Biochemist: The surface our binder covers is a helix and nearby loops on a Daphnia cytosolic fatty-acid binding protein domain.

The target sequence is: MENQQKRLDFIGQIVGKYSLVEQVNYEEYLKAIGLTMAKRAIAINQVPCVDLTVQDDEWSVQITGISKDSDFKFYLGVEMKRVTLDGRQVTDLFTLVDEGDQLKILQKETWGNFLEAVIVHEFDGDDWDMTITFGDVTCVRHFRRE

The starting 94-residue minibinder is: NKKGYKFKSEMEKELIVWAIKGFLGPEIDDKKWKNVFKGDYFTVKKAKKLYKKIKKNYGEKIAKKAKPLIDFLVEKIKKGEFTLDVLIDWVDSQ

Computed backbone of the complex, before any changes:
């Protein structure tokens, strides 16, 4: 089917390894979600590498180059719980969003009493942009294919 | 000298450097002092050398801010109680 092929093409275009190359307002975001000074200092200086793979509809994310290597798995449309690198116990929901030109990944991440961050993942060639919104803070993290 | 903290990895050295940089402030260029952490051990001698480098590169105001950190590092290293987590907790309690 045409929609299934569009999804498969998107997955084929975006899997692989990426490294962080730039970020904007990341410390402001970390302050807003409650990270302490030492943890923010560590986080803003790290240069993570992310390996994104998909097999049998299971998405796998492996993060290295950070204080402790991390990995997690998810299925689109299925809530999953994890502990973030910054220590929050979150519920994540990843969905595909089709806004005409390109597919995007929407990540809704919730924790505590009614706290929510919304992350929009956009892929364009070798570039992966995460746009994180929490309250009044907007943060962008830009990854590039290795 | 065998009275020091053995680094667990090269990554741990970076984490220690970044925690210290966070405490001292954004104007601190870790390239001017992170060489103190070369080798396998973080010793009392290296903690005192760190203080000297901070004072030399950033003057008395920053050295005064750094002094409690250096005293903490010396104490924990001498007692065999230093870890990265102990440093992080100390920085965050200031």

How do they meet?

Structural biologist: All structures and binding effects here are computed, not measured. On the binder's first helix, M11 touches target G65, L15 touches target S67, and W18 lies against target I42, N45 and Q46. Its fourth helix brings I88, V91 and D92 around target A38.

Biochemist: The first step edits the binder: W to F at position 18, F to G at position 23 and D to P at position 92. What happens?

Structural biologist: W18 has those three partners and F23 grazes target M37, while D92 hydrogen-bonds to target T36 and the backbone of M37 and A38. Predicted affinity is lower, with no reliable pose. Proline cannot make aspartate's side-chain hydrogen bonds, which may contribute.

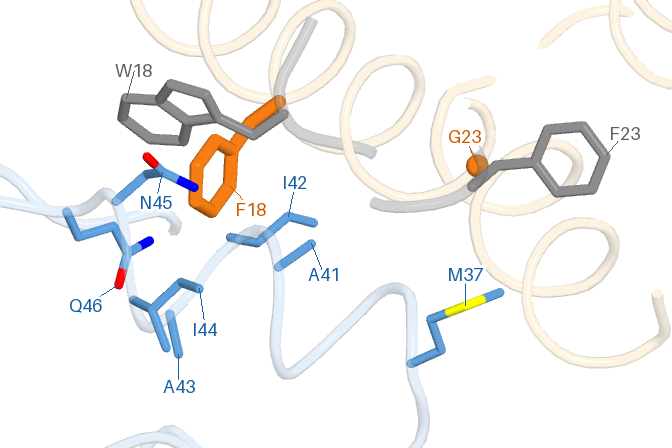
Edits W to F at position 18 and F to G at position 23 are overlaid on the parent pose, old side chains gray, new orange, and target residues including M37, I42 and N45 blue. These views use one predicted model apiece and draw its polar contacts as dashes; the description keeps to bonds found in a majority of the models.

Biochemist: What about L to M at position 15 and G to A at position 22?

Structural biologist: L15 touches target S67, and G22 skims target M37 and A41. The modelled interface improves, making this the parent sequence. M15 adds target I42, and binder I88 gains target K39. Flexible methionine may reach farther, while alanine may steady the first helix.

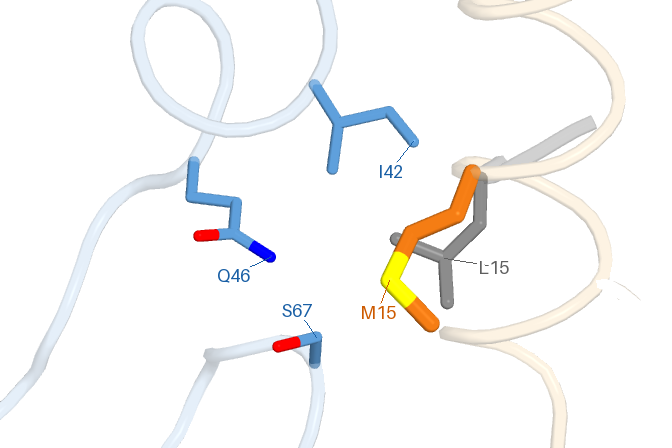
L to M at position 15 is shown with target I42, Q46 and S67.

Biochemist: And A to I at position 22 with D to L at position 92?

Structural biologist: A22 brushes target M37 and A41; D92 makes its hydrogen bonds. The calculation strongly disfavors the pair and finds no dependable pose. Leucine probably leaves the target's polar groups unsatisfied.

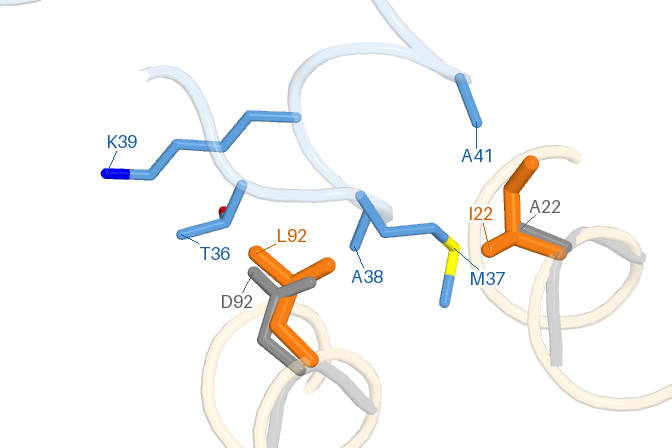
Binder L92 and I22 are overlaid on the parent pose near target T36, M37 and A41.

Biochemist: Next come F to Y at position 23, Y to E at position 41 and K to F at position 53.

Structural biologist: None of these binder residues steadily touches the target. Predicted affinity is higher, and all three edits enter the parent sequence. The new residues make no steady contact either, so contacts don't explain the gain.

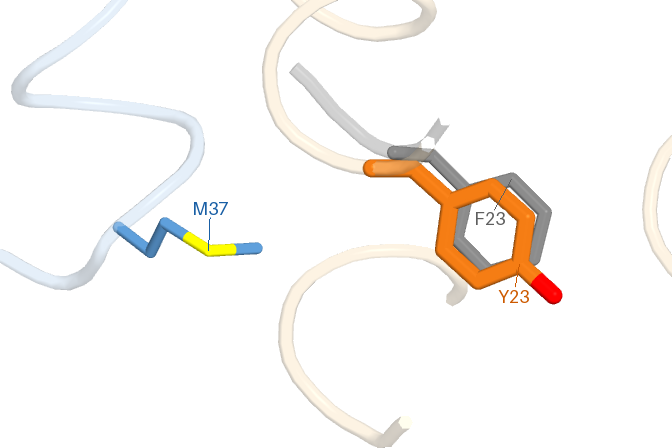
F to Y at position 23 appears with target M37.

Biochemist: How about A to F at position 22 and D to T at position 92?

Structural biologist: Both old residues adjoin target M37. The modelled interaction gets much weaker, and placement is uncertain. Phenylalanine may crowd the target helix, and threonine lacks aspartate's charge.

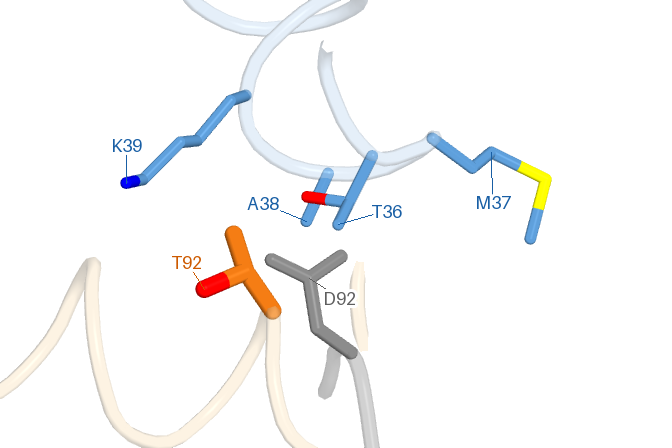
D to T at position 92 appears with target T36 through K39.

Biochemist: And M to S at position 15 with D to L at position 92?

Structural biologist: M15 bridges target I42 and S67, while D92 holds target T36. This step is predicted to diminish binding sharply. No trustworthy pose emerges, perhaps because both helices lose a foothold.

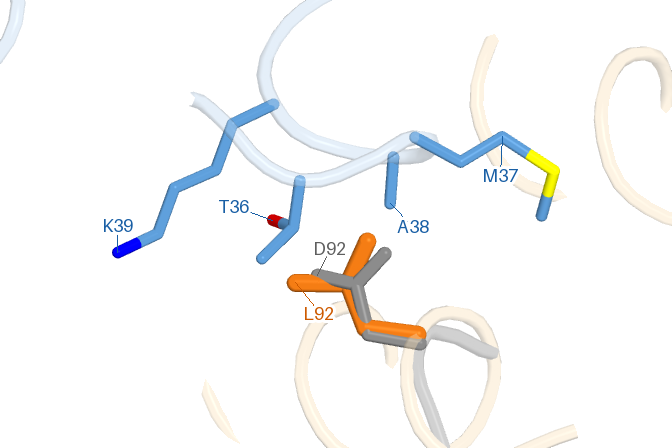
D to L at position 92 is overlaid on the parent pose by target T36 through K39.

Biochemist: What of I to Q at position 88 and V to A at position 91?

Structural biologist: I88 covers target A38, K39 and I42; V91 also meets that alanine. Predicted affinity is far lower, without a settled pose. A polar amide and a lone methyl probably cover this largely hydrophobic patch poorly.

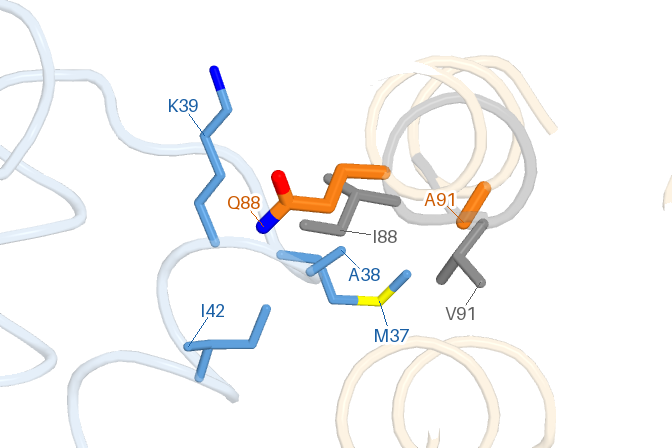
New binder residues Q88 and A91 appear with target A38, K39 and I42.

Biochemist: Then A to F at position 22 and Y to W at position 23?

Structural biologist: A22 lightly meets target M37 and A41; Y23 has no steady partner. The modelled interface deteriorates severely, leaving no clear pose. Two enlarged side chains may not fit here.

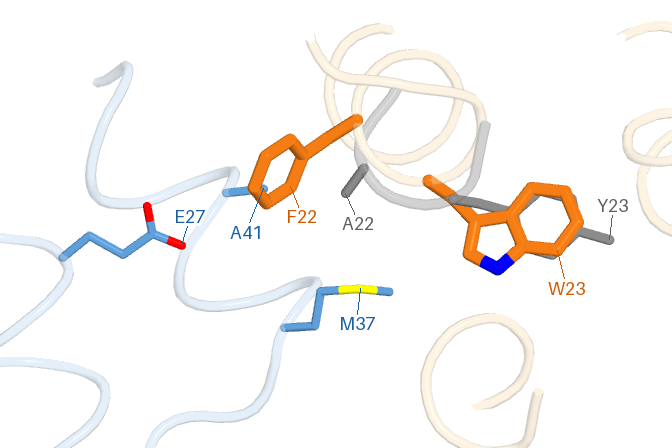
Binder F22 and W23 are overlaid on the parent pose with target E27, M37 and A41.

Biochemist: And A to Q at position 22 with Y to F at position 23?

Structural biologist: Again, only A22 grazes the target. The step is heavily disfavored by the calculation, with docking unresolved. Earlier parent sequences accommodate F23, so glutamine is the likelier cause.

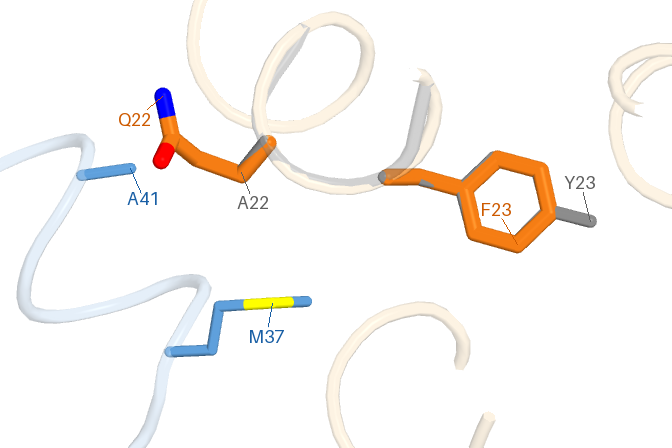
Binder Q22 and F23 are overlaid on the parent pose beside target M37 and A41.

Biochemist: What follows from A to L at position 22 and D to L at position 92?

Structural biologist: A22 borders target A41, and D92 bonds to the target helix's start. Predicted affinity is much lower, with no convincing pose. Crowding and lost hydrogen bonds could both contribute.

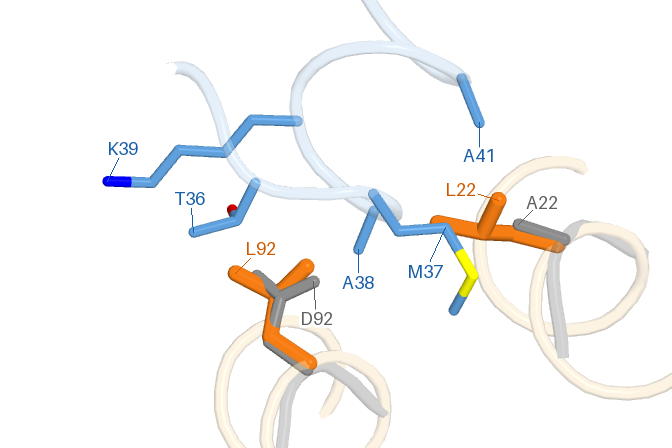
Binder L92 and L22 are overlaid on the parent pose near target T36, M37 and A41.

Biochemist: How about W to V at position 18 and A to I at position 22?

Structural biologist: W18 spans target I42, N45 and Q46, while A22 skims target M37 and A41. The modelled interaction gets far weaker. Both new residues contact target A41, but V18 lacks target Q46, V91 loses target A38, and D92 loses its bond to target M37. Isoleucine may wedge the partners apart.

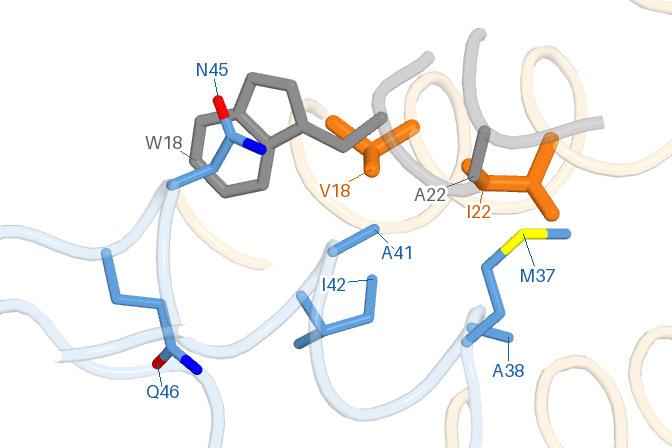
New binder residues V18 and I22 appear with target A41, I42 and N45.

Biochemist: And M to L at position 11 with D to E at position 92?

Structural biologist: M11 rests on target G65; D92 bonds to target T36 through A38. The calculation strongly disfavors this, yielding no reliable placement. Glutamate keeps the charge, so its length may matter, though L11 could also be responsible.

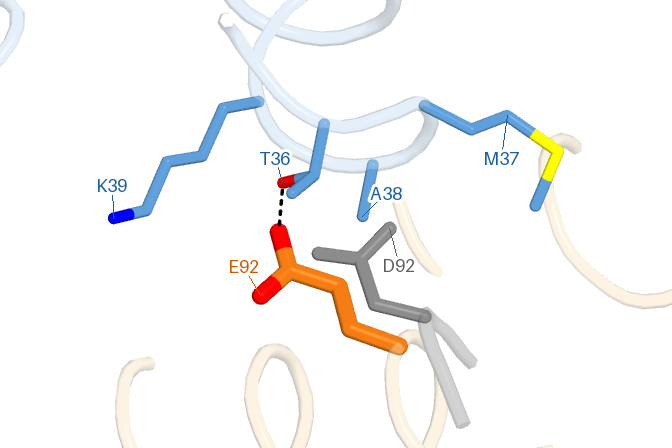
D to E at position 92 appears with target T36 through K39.

Biochemist: What about A to I at position 19 and K to Y at position 46?

Structural biologist: Neither binder residue has a steady target contact. The pair is predicted to boost binding and joins the parent sequence. I19 reaches target A38 and I42, plausibly filling a hydrophobic gap. Y46, on the binder's second helix, makes no steady contact, though it may contribute indirectly.

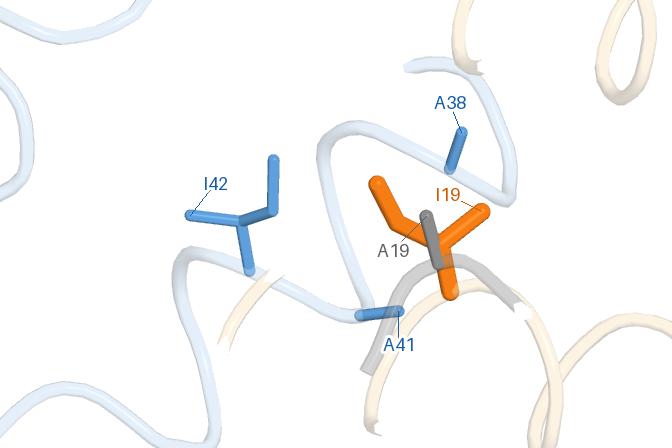
A to I at position 19 appears with target A38, A41 and I42.

Biochemist: Next are W to F at position 18, K to N at position 49 and W to F at position 90.

Structural biologist: Only W18 steadily engages the target, at I42, N45 and Q46. The modelled interface deteriorates markedly. F18 keeps just target N45, suggesting that the smaller ring cannot span the patch.

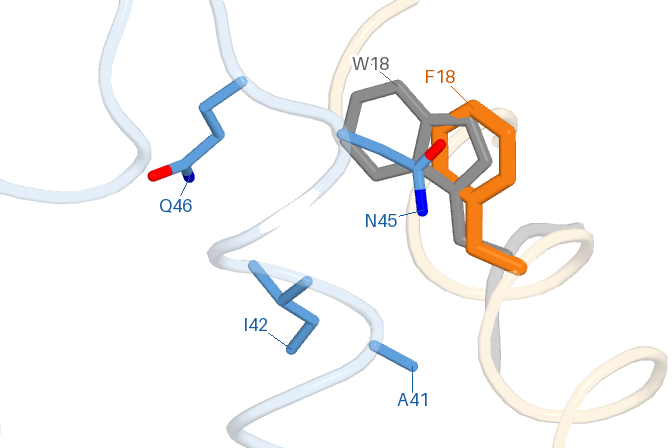
W to F at position 18 appears with target I42, N45 and Q46.

Biochemist: And I to K at position 88 with D to G at position 92?

Structural biologist: Both old residues touch target A38. Predicted affinity is far lower, and the pose is uncertain. Lysine may bring charge into a nonpolar contact, while glycine removes the carboxylate.

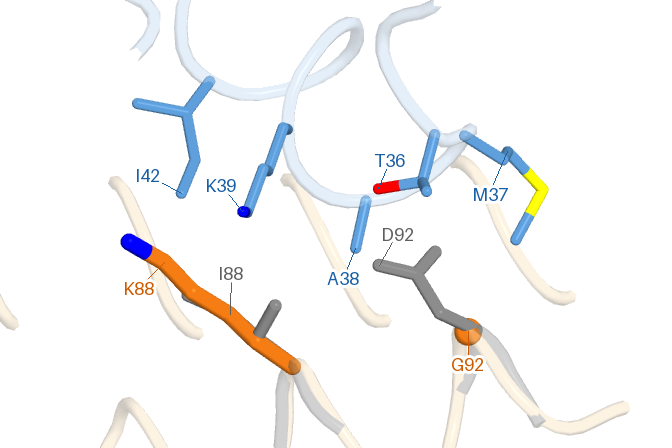
Binder G92 and K88 are overlaid on the parent pose near target T36, A38 and I42.

Biochemist: What of W to Y at position 18 and D to W at position 92?

Structural biologist: W18 and D92 hold opposite ends of the target helix. The modelled interaction gets much weaker. The binder shifts: Y18 meets target A41, while W92 contacts target K39 and I42, with backbone hydrogen bonds involving target K39 and L85. These apparently cannot replace the original anchors.

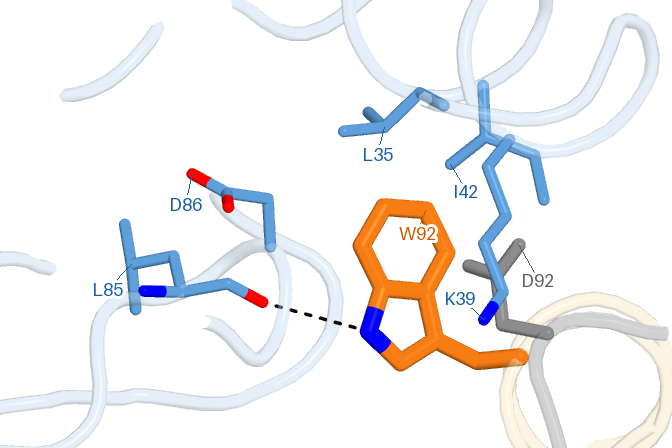
D to W at position 92 appears with target K39, I42 and L85, the old binder overlaid on the new pose.

Biochemist: Then Y to I at position 23 and I to W at position 88?

Structural biologist: Y23 now grazes target M37, and I88 sits against target A38. This is predicted to diminish binding greatly, with no dependable pose. Tryptophan may be too bulky there.

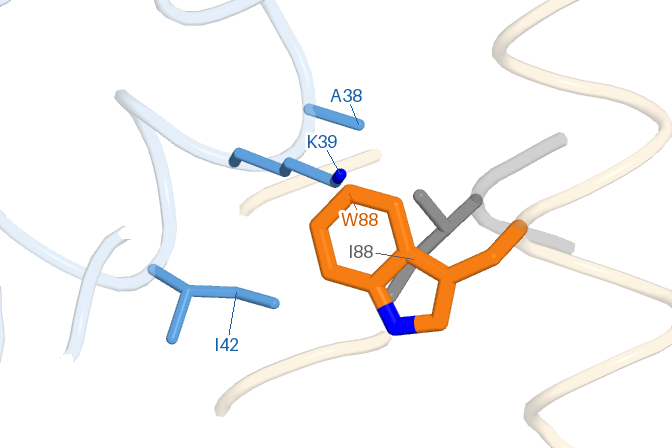
I to W at position 88 is overlaid on the parent pose by target A38, K39 and I42.

Biochemist: How about M to L at position 15, I to A at position 19 and A to G at position 22?

Structural biologist: M15 and I19 share target I42, and A22 brushes target M37 and A41. Predicted affinity is much lower. L15 retains only target S67, and A19 scarcely reaches target I42, suggesting that hydrophobic coverage matters.

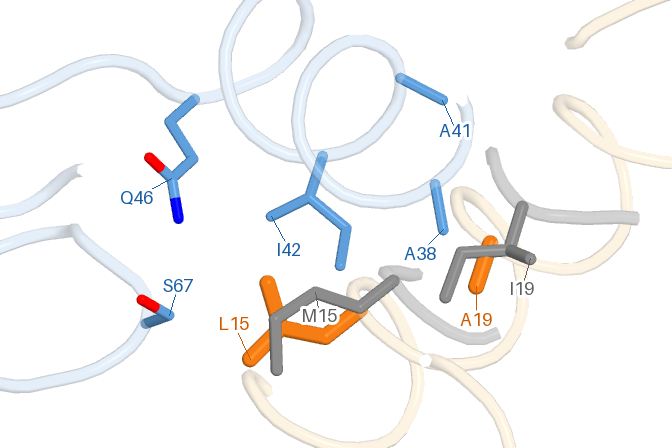
Restored binder residues L15 and A19 appear with target A38, I42 and S67.

Biochemist: And Y to W at position 23 with D to H at position 92?

Structural biologist: Y23 skims target M37, whose backbone bonds to binder D92. The modelled interface deteriorates sharply, leaving placement unresolved. Histidine probably cannot reproduce aspartate's hydrogen bonds.

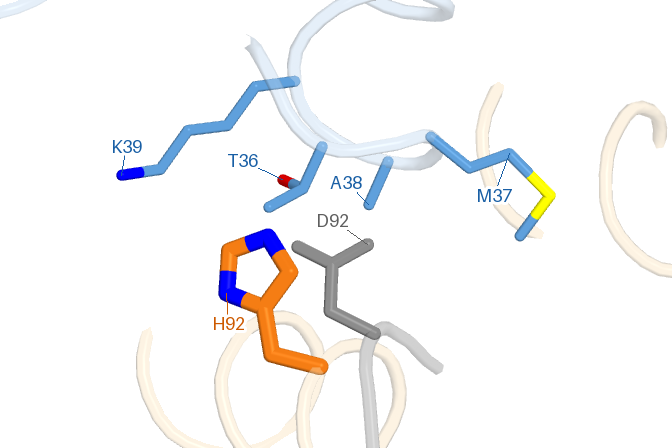
D to H at position 92 is overlaid on the parent pose by target T36 through K39.

Biochemist: Which design is best overall?

Structural biologist: The current parent sequence, carrying M15, I19, A22, Y23, E41, Y46 and F53. Its predicted affinity is far higher than the start's, and its interface is confidently modelled.

It reads: NKKGYKFKSEMEKEMIVWIIKAYLGPEIDDKKWKNVFKGDEFTVKYAKKLYKFIKKNYGEKIAKKAKPLIDFLVEKIKKGEFTLDVLIDWVDSQ

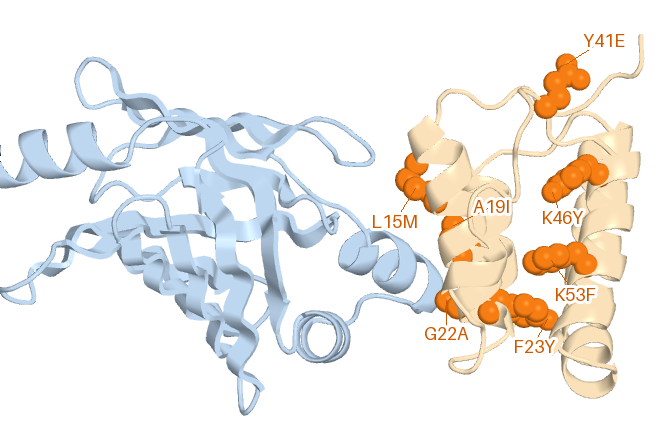
The final complex shows the target in pale blue and the binder in pale orange, with changed side chains as orange spheres.

Biochemist: So what does this target want?

Structural biologist: The predictions favor hydrophobic coverage of target A38 and I42, using flexible M15, broad aromatic W18, and branched I19, I88 and V91 on the binder. They also favor binder D92 at the target helix's start, where exposed backbone amides suit a short, negatively charged side chain. Because edits always come in groups, each preference is an inference. Still, the predictions favor keeping alanine at binder position 22 and avoiding larger residues there, smaller ones at 18, polar or bulky ones at 88, and replacement of D92.